# Recognition of an IclR-ED domain by a minibinder

The target was an IclR-ED domain-containing protein, possibly represented here by a single domain. Its partner was a 67-residue minibinder.

Target sequence: MRSLRDLGYVEQEEERGSYRLSERLNSLREYGRDEYLRNKALPLMQSLHAEFDETVNLGVLEGIYIRYAHVLETTQPLRWIVKPGARDAFHTTALGRAVVANLHEVQRERLIAKIGATLPSSKRRTAMAALKSELDATRERGWATEEEETVPGVACIAVPLASMGEPLVAVSVSVPVHRFPPERREEIKQAMLEAAGASAAGSGPGRKKAARKPQ

Starting binder: SNEKELKDKLEFARKLKKRLEKRGWDATLKVRYDPKTNTVYIDIYISKEEYGLPSKSTIQILLKLKN

Folding the sequences together gives this model.
């Protein structure tokens, strides 16, 4: 007889059997979704990684957290890395700002309120107002940024993948601030916007591939 | 030399760890060697919890050893 325990889905502890099954099944479901999203976003991520050799992240909004579903790490010797499956609260990350800024107003306001509820009352009003302002600015310009708000020494730029049919997903480029002067930020930002726009339009403009000879 | 570069990178990592700790981060420094790539990894595991919201990350410094 083959059972879920034999396939690794059920723990042997009787007291916690259904709890451990629930955790295992949730992990398997997240893995399958991550494979789908990774395959969908990978061309965009690989293009950015190949051009800049900086860390490229794929983030998925789940509750108030951004979960890092896939990461292409820089090959450069100094880098900040995030383990796949790690989570950060959305409000300090460029990924989270990119996603949440483009949600429907009701959903966005709900998430802002949830962040506010985690803060002491003395800081809540000011922090919520700042977050609303940042999200409004993000929505207006079409891309998100943050500098050293998630982790010291790192700045990030993110673009949402809503235009590719993934409203809860974004891609970011993370760069140590010491090698991220304004002109490189502009260059990376423009490449990200172009890549997200080209992916959103589909693969249609094949003219750029065939019409341009190398060198 | 490899030894000089390692010493310099370790000193940089130790200073960074202290700076992070002053800013309220828990920081653990570990050094490991991967013989497959002939590379030393200096890892600083950092974490902080503010208002019940944990933050975790790793700062990694690579030194590819020269023959």
């Amino acid at each position: 007889m083959r059972s879920l325990r034999d396939l690794g889905y059920v723990e042997q502890e009787e007291e916690r059997g259904s709890y451990r099954l629930s955790e295992r099944l949730n992990s398997l479901r997240e893995y399958g979704r991550d494979e789908y999203l990774r395959n969908k976003a990978l061309p965009l991520m690989q293009s950015l990684h190949a051009e800049f050799d900086e860390t490229v992240n794929l983030g998925v909004l789940e509750g108030i957290y951004i979960r890092y579903a896939h990461v292409l790490e820089t090959t450069q010797p100094l880098r900040w890395i995030v383990k796949p499956g790690a989570r950060d609260a959305f409000h300090t990350t460029a990924l989270g700002r990119a996603v949440v800024a483009n949600l429907h107003e009701v959903q966005r306001e709900r998430l802002i309120a949830k962040i506010g509820a985690t803060l002491p009352s003395s800081k809540r009003r000011t922090a919520m107002a700042a977050l609303k302002s940042e999200l409004d600015a993000t929505r207006e310009r079409g891309w998100a940024t943050e500098e050293e708000e998630t982790v010291p020494g790192v700045a990030c730029i993110a673009v949402p993948l809503a235009s590719m049919g993934e409203p809860l997903v974004a891609v970011s480029v993370s760069v140590p601030v010491h090698r991220f002067p304004p002109e490189r930020r502009e260059e990376i930002k423009q490449a990200m916007l172009e890549a997200a726009g080209a992916s959103a339009a589909g693969s249609g403009p094949g003219r750029k591939k065939a019409a341009r000879k190398p060198q | 030399s490899n030894e000089k570069e390692l010493k310099d990178k370790l000193e940089f990592a130790r200073k960074l760890k202290k700076r992070l700790e002053k800013r309220g981060w828990d920081a653990t420094l570990k050094v490991r060697y991967d013989p497959k790539t002939n590379t030393v990894y200096i890892d600083i595991y950092i974490s902080k919890e503010e208002y019940g919201l944990p933050s975790k990350s790793t700062i990694q410094i690579l030194l590819k050893l020269k023959n």

The site centred on an exposed strand edge, target P77 to I81, which paired with the binder's third strand through backbone hydrogen bonds. The binder's first helix rested on target L78 and P152, while a binder loop reached target L119 and P120. All structures and binding effects reported here were predicted, not measured. Each trial altered the best design so far, called the reference.

## 1. Y51→R and L53→W

Binder Y51, in a loop, lay against target L119 and P120 and hydrogen-bonded to K123. Binder L53, on the third strand, touched target Y65 and T118. With both swaps made, the reference was predicted to remain the better binder.

The variant could not be placed reliably on the target, so its contacts offered no explanation, and neither swap could be singled out.

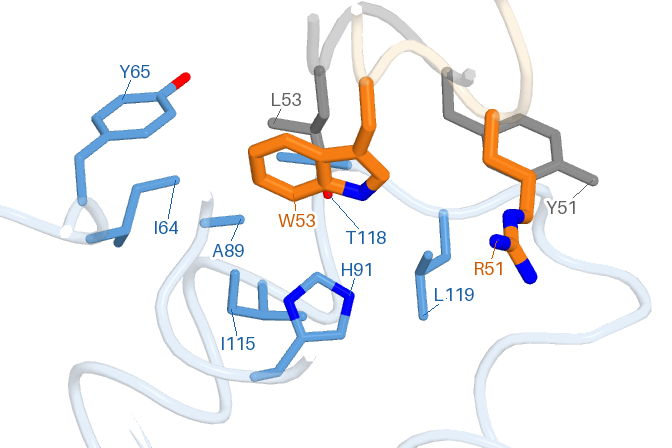
Y51→R and L53→W near target Y65, T118 and L119, with old side chains gray, new ones orange and target residues blue. These views use one predicted model apiece and draw its polar contacts as dashes; only those that persist from model to model count as bonds in the text.

## 2. R23→W

Binder R23, on the first helix, rested on target P152. The modelled complex with tryptophan held about as tightly as the reference, which was retained.

W23 still met P152, and binder W25 added a contact with target V151. A large ring apparently served the proline no better than arginine had.

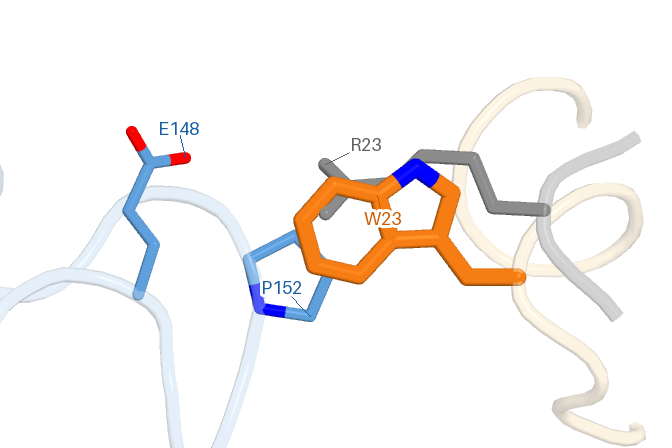
R23→W beside target E148 and P152.

## 3. L62→W

Binder L62, on the third strand, shared a backbone hydrogen bond with target P77 and touched P77 and R79. Given tryptophan, predicted binding rose, and the variant became the reference.

W62 kept the backbone bond, lay against target Q76 and P77, and hydrogen-bonded to the Q76 backbone. Elsewhere, binder W25 and I46 met target V151, and binder S55 bonded to target D88. The indole probably suited this target loop by offering both a broad face and a hydrogen-bond donor.

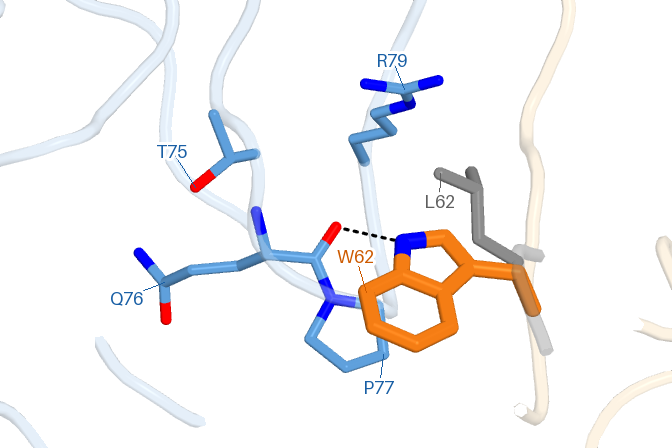
L62→W with target T75, Q76, P77 and R79.

## 4. Y51→T

Binder Y51 reached from its loop to target L119, P120 and K123. With threonine in its place, the reference was expected to be the stronger binder and was kept.

T51 made no lasting target contact, and binder L53 lost target T118. Threonine retained a hydroxyl but was probably too short to span the gap.

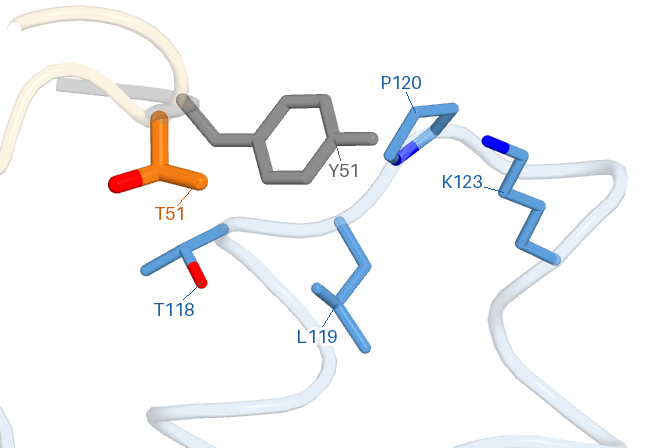
Y51→T with target T118, L119, P120 and K123.

## 5. W25→Y and L53→R

Binder loop residue W25 covered target T150, V151 and P152, while binder L53 touched target Y65, A89 and T118. The variant complex was predicted to hold less tightly than the reference and was set aside.

Y25 kept P152 and bonded to the T150 backbone. R53 kept Y65 but lay against target R87, and binder Y51 shifted to target I64, Y65 and A89. Repulsion between the arginines was a plausible cost, though the smaller ring at position 25 may also have mattered.

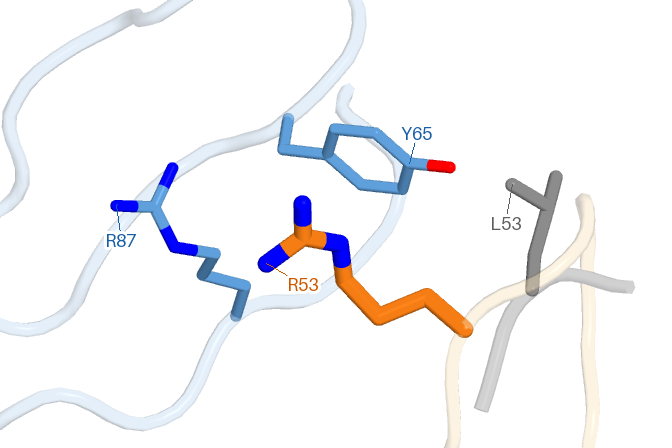
L53→R near target Y65 and R87, with the old binder overlaid on the new pose.

## 6. P54→Y

Binder P54, on the third strand, only grazed target R87 and D88. Given tyrosine, computed binding dropped, and proline stayed.

Y54 found no stable partner. Binder L16, S57 and T58 gained contacts at target W80 or I81, but binder I46, L53 and S55 lost theirs with target V151, T118 and D88, respectively. Proline may have served by restraining the backbone and positioning its neighbours.

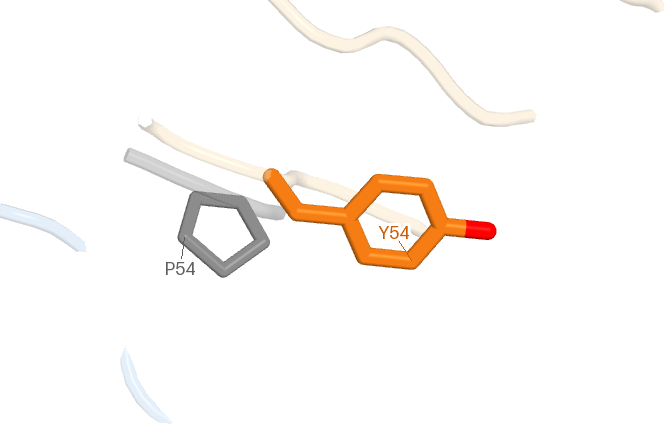
P54→Y, with no target residue near enough to draw.

## 7. I61→Y

Binder I61, on the third strand, touched target L78. With this swap, the variant was predicted to outperform the reference, and it took over that role.

Y61 lay against both P77 and L78, and binder Y51 gained target T118. The longer, flatter side chain probably covered more of the nonpolar surface beside the paired strands.

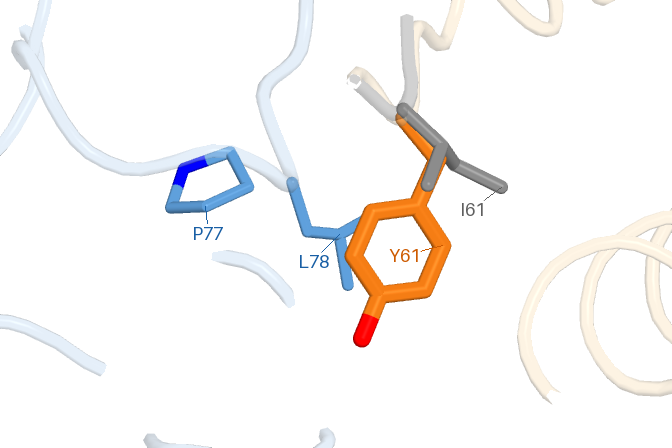
I61→Y beside target P77 and L78.

## 8. R23→H

In the reference, binder R23 touched target P152 and now formed a salt bridge with E148. The histidine complex was modelled as about equally tight, so the reference stood.

H23 kept P152 without the bridge, while binder Y51 moved from target L119 and P120 to Y65, A89 and H91. The bridge seemed dispensable, unless that shift compensated for it.

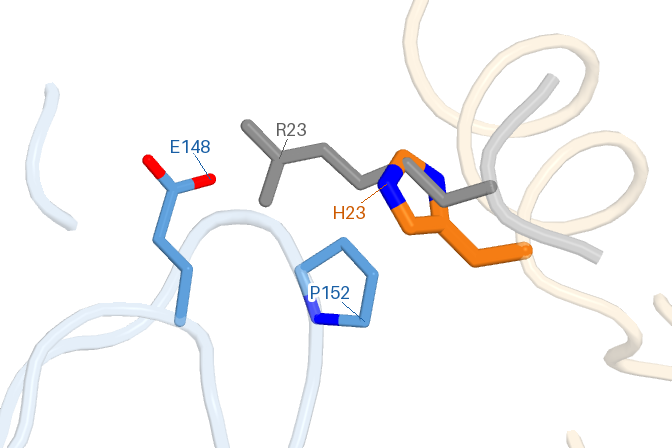
R23→H beside target E148 and P152.

## 9. F12→G and R19→F

On the binder's first helix, F12 rested against target L78, and R19 formed a salt bridge with target E148. Given both swaps, predicted binding dropped sharply, and neither was kept.

G12 had no persistent target contact, and F19 merely brushed target P152. A hydrophobic contact and a charge pair had vanished together, and glycine may also have loosened the helix. Their shares of the loss could not be separated.

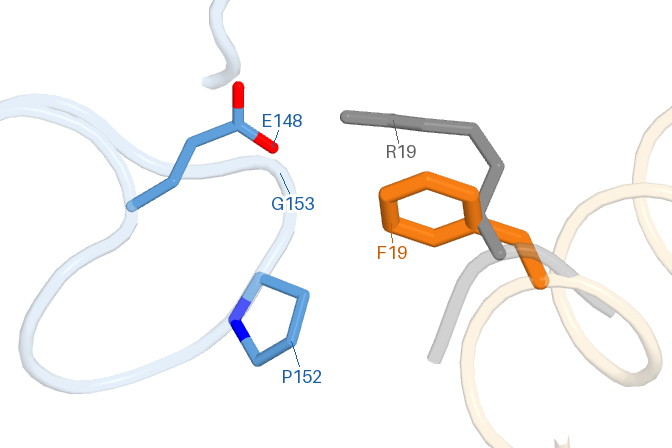
R19→F with target E148, P152 and G153.

## 10. R23→I and Y51→Q

Binder R23 engaged target E148 and P152, and binder Y51 lay across target T118, L119 and P120. Against this pair of swaps, the reference remained by far the better predicted binder.

I23 kept only P152, and Q51 only T118. Binder W62 gained a bond to the target T75 backbone, but binder F12 lost target L78 and binder R19 lost its salt bridge. Removing the tyrosine ring probably contributed, as in trial 4, although isoleucine could also have disturbed the helix.

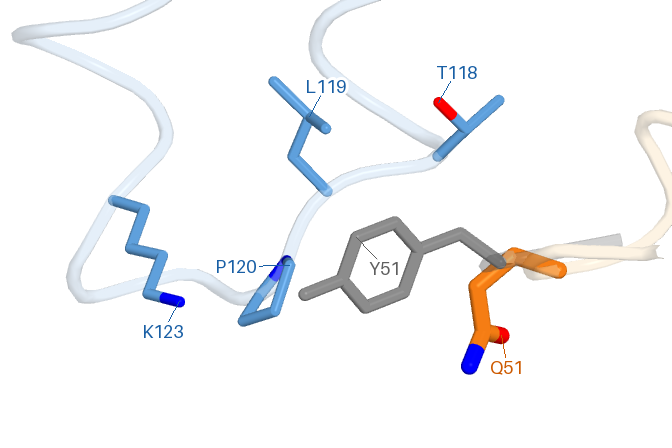
Y51→Q with target T118, L119, P120 and K123.

## 11. R23→A and Y61→I

Binder R23 met target E148 and P152, while binder Y61 covered target P77 and L78. The variant complex was computed to be looser than the reference and was discarded.

A23 scarcely reached P152, and I61 touched L78 alone. Reversing the swap from trial 7 could account for the decline, so any cost of alanine remained uncertain.

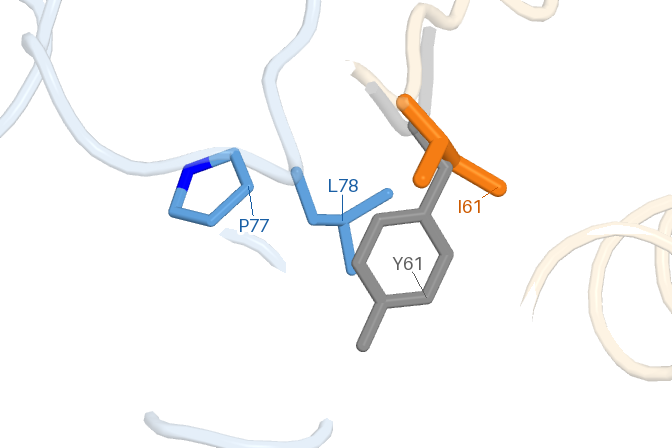
Y61→I beside target P77 and L78.

## 12. L16→I

Binder L16, on the first helix, only skimmed target P152 and G153. Given isoleucine, predicted binding stayed about level, and leucine was retained.

I16 made no consistent target contact. Exchanging similar hydrophobic residues at the margin of the interface apparently mattered little.

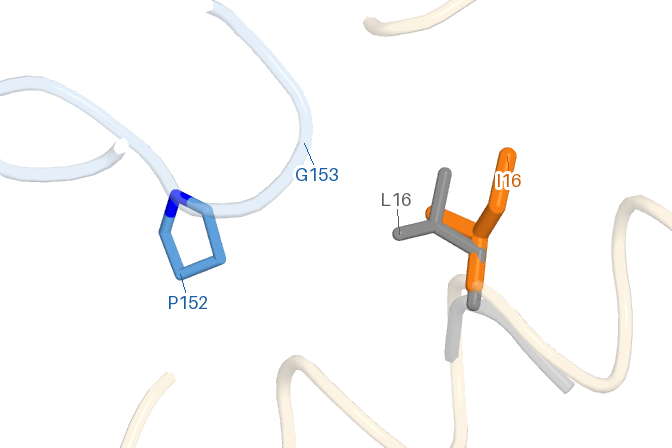
L16→I near target P152 and G153.

## 13. L20→F and S57→P

Binder L20, on the first helix, touched target P152. Binder S57, on the third strand, lay against target W80 and hydrogen-bonded to it. With both swaps made, the reference was expected to bind far better and was kept.

F20 reached target V151 as well as P152. P57 touched V151 but lost W80, which binder I59 now met. Proline lacks both serine's hydroxyl and a backbone NH and may have distorted the strand, although crowding by phenylalanine was also possible.

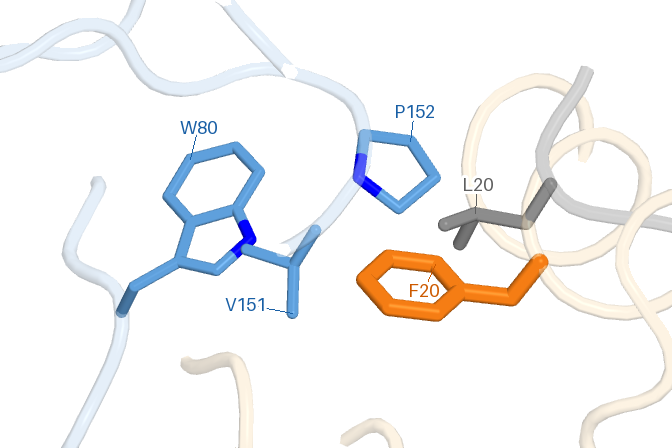
L20→F with target W80, V151 and P152.

## 14. Q60→R and Y61→M

Binder Q60, on the third strand, paired with the backbone of target R79, made a further hydrogen bond to that residue and touched I81. Binder Y61 covered target P77 and L78. The variant complex was predicted to hold far less tightly, leaving the reference in place.

R60 kept the backbone pairing and I81 but lost the additional bond, and M61 touched only L78. A positive charge beside R79 and reduced coverage of P77 may both have hurt.

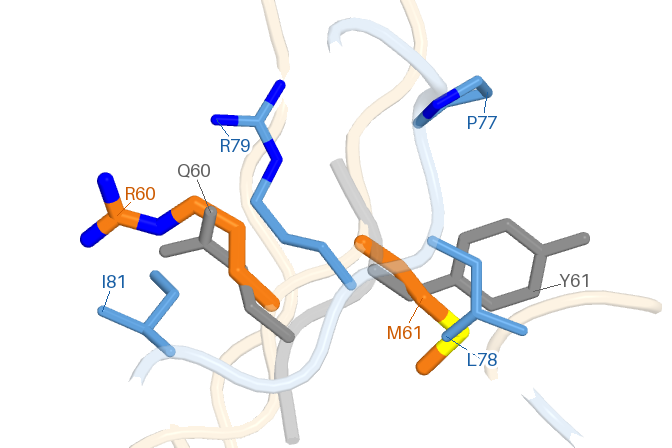
Q60→R and Y61→M with target P77, L78, R79 and I81.

## 15. Q60→E

This swap changed only binder Q60, the partner of target R79 and I81. Given glutamate, computed binding fell steeply, and glutamine stayed.

The binder adopted a different pose, with E60 against target L119 and salt-bridged to K123. Glutamate might have been expected to attract R79, and the contacts did not explain its departure. Together with trial 14, the result suggested a preference for a neutral amide here.

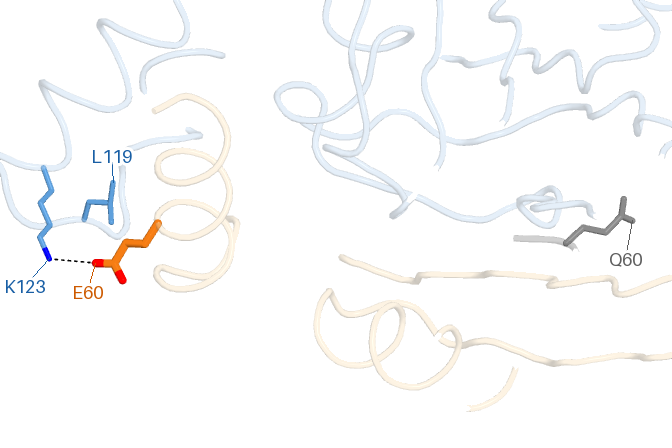
Q60→E near target L119 and K123, with the old binder overlaid on the new pose.

## 16. R23→K and I59→F

Binder R23 contacted target E148 and P152. Binder I59, on the third strand, made only glancing contact with target L78, R79, W80, P152 and V154. With both swaps, the variant was predicted to outperform the reference and replaced it.

K23 kept P152 without the salt bridge, while F59 settled against target W80, V151 and V154. Binder Y51 shifted toward target Y65, A89 and H91. Better filling of a hydrophobic hollow by phenylalanine was a plausible reason, but neither swap was tested alone.

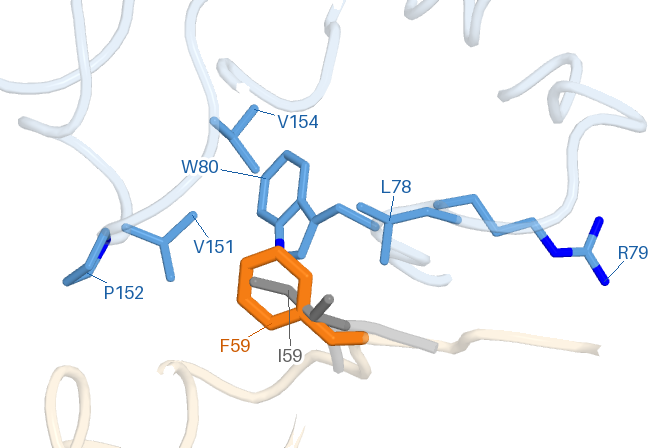
I59→F among target L78, R79, W80, V151, P152 and V154.

## What the predictions favored

The best design emerged from trial 16 and carried R23→K, I59→F, I61→Y and L62→W. It was predicted to bind far better than the starting binder, and its interface was modelled with confidence.

Final binder: SNEKELKDKLEFARKLKKRLEKKGWDATLKVRYDPKTNTVYIDIYISKEEYGLPSKSTFQYWLKLKN

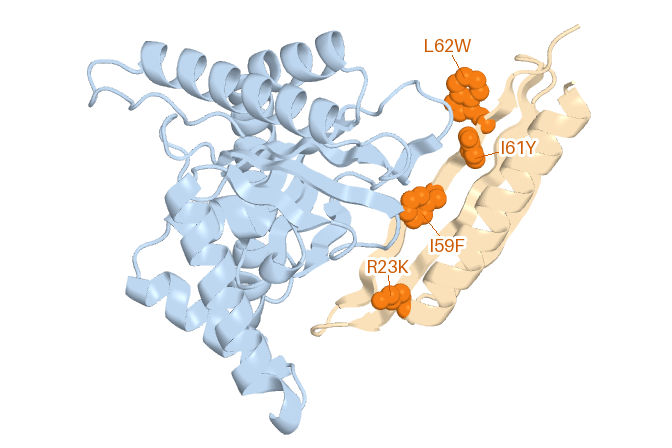
The whole final complex, with the target pale blue, the binder pale orange and side chains that differ from the start as orange spheres.

The predictions favored a binder strand whose positions 58, 60 and 62 paired with the backbone of target I81, R79 and P77. Aromatic side chains built on that pairing: W62 against target Q76 and P77, Y61 over P77 and L78, and, less certainly, F59 among W80, V151 and V154. Between them, position 60 did best as glutamine, hydrogen-bonded to target R79.

Around this strand, the favored binder kept a long aromatic residue at 51 and proline at 54. Paired swaps gave weaker support for hydrophobic F12, L20, W25 and L53, for R19 opposite target E148, and for S57 bonded to target W80. Position 23 tolerated several side chains that still reached target P152. The predictions argued against shortening binder Y51 or Y61, putting tyrosine at 54 or placing a charge at 60, and more tentatively against glycine in the helix, proline at 57 or a positive residue beside target R87.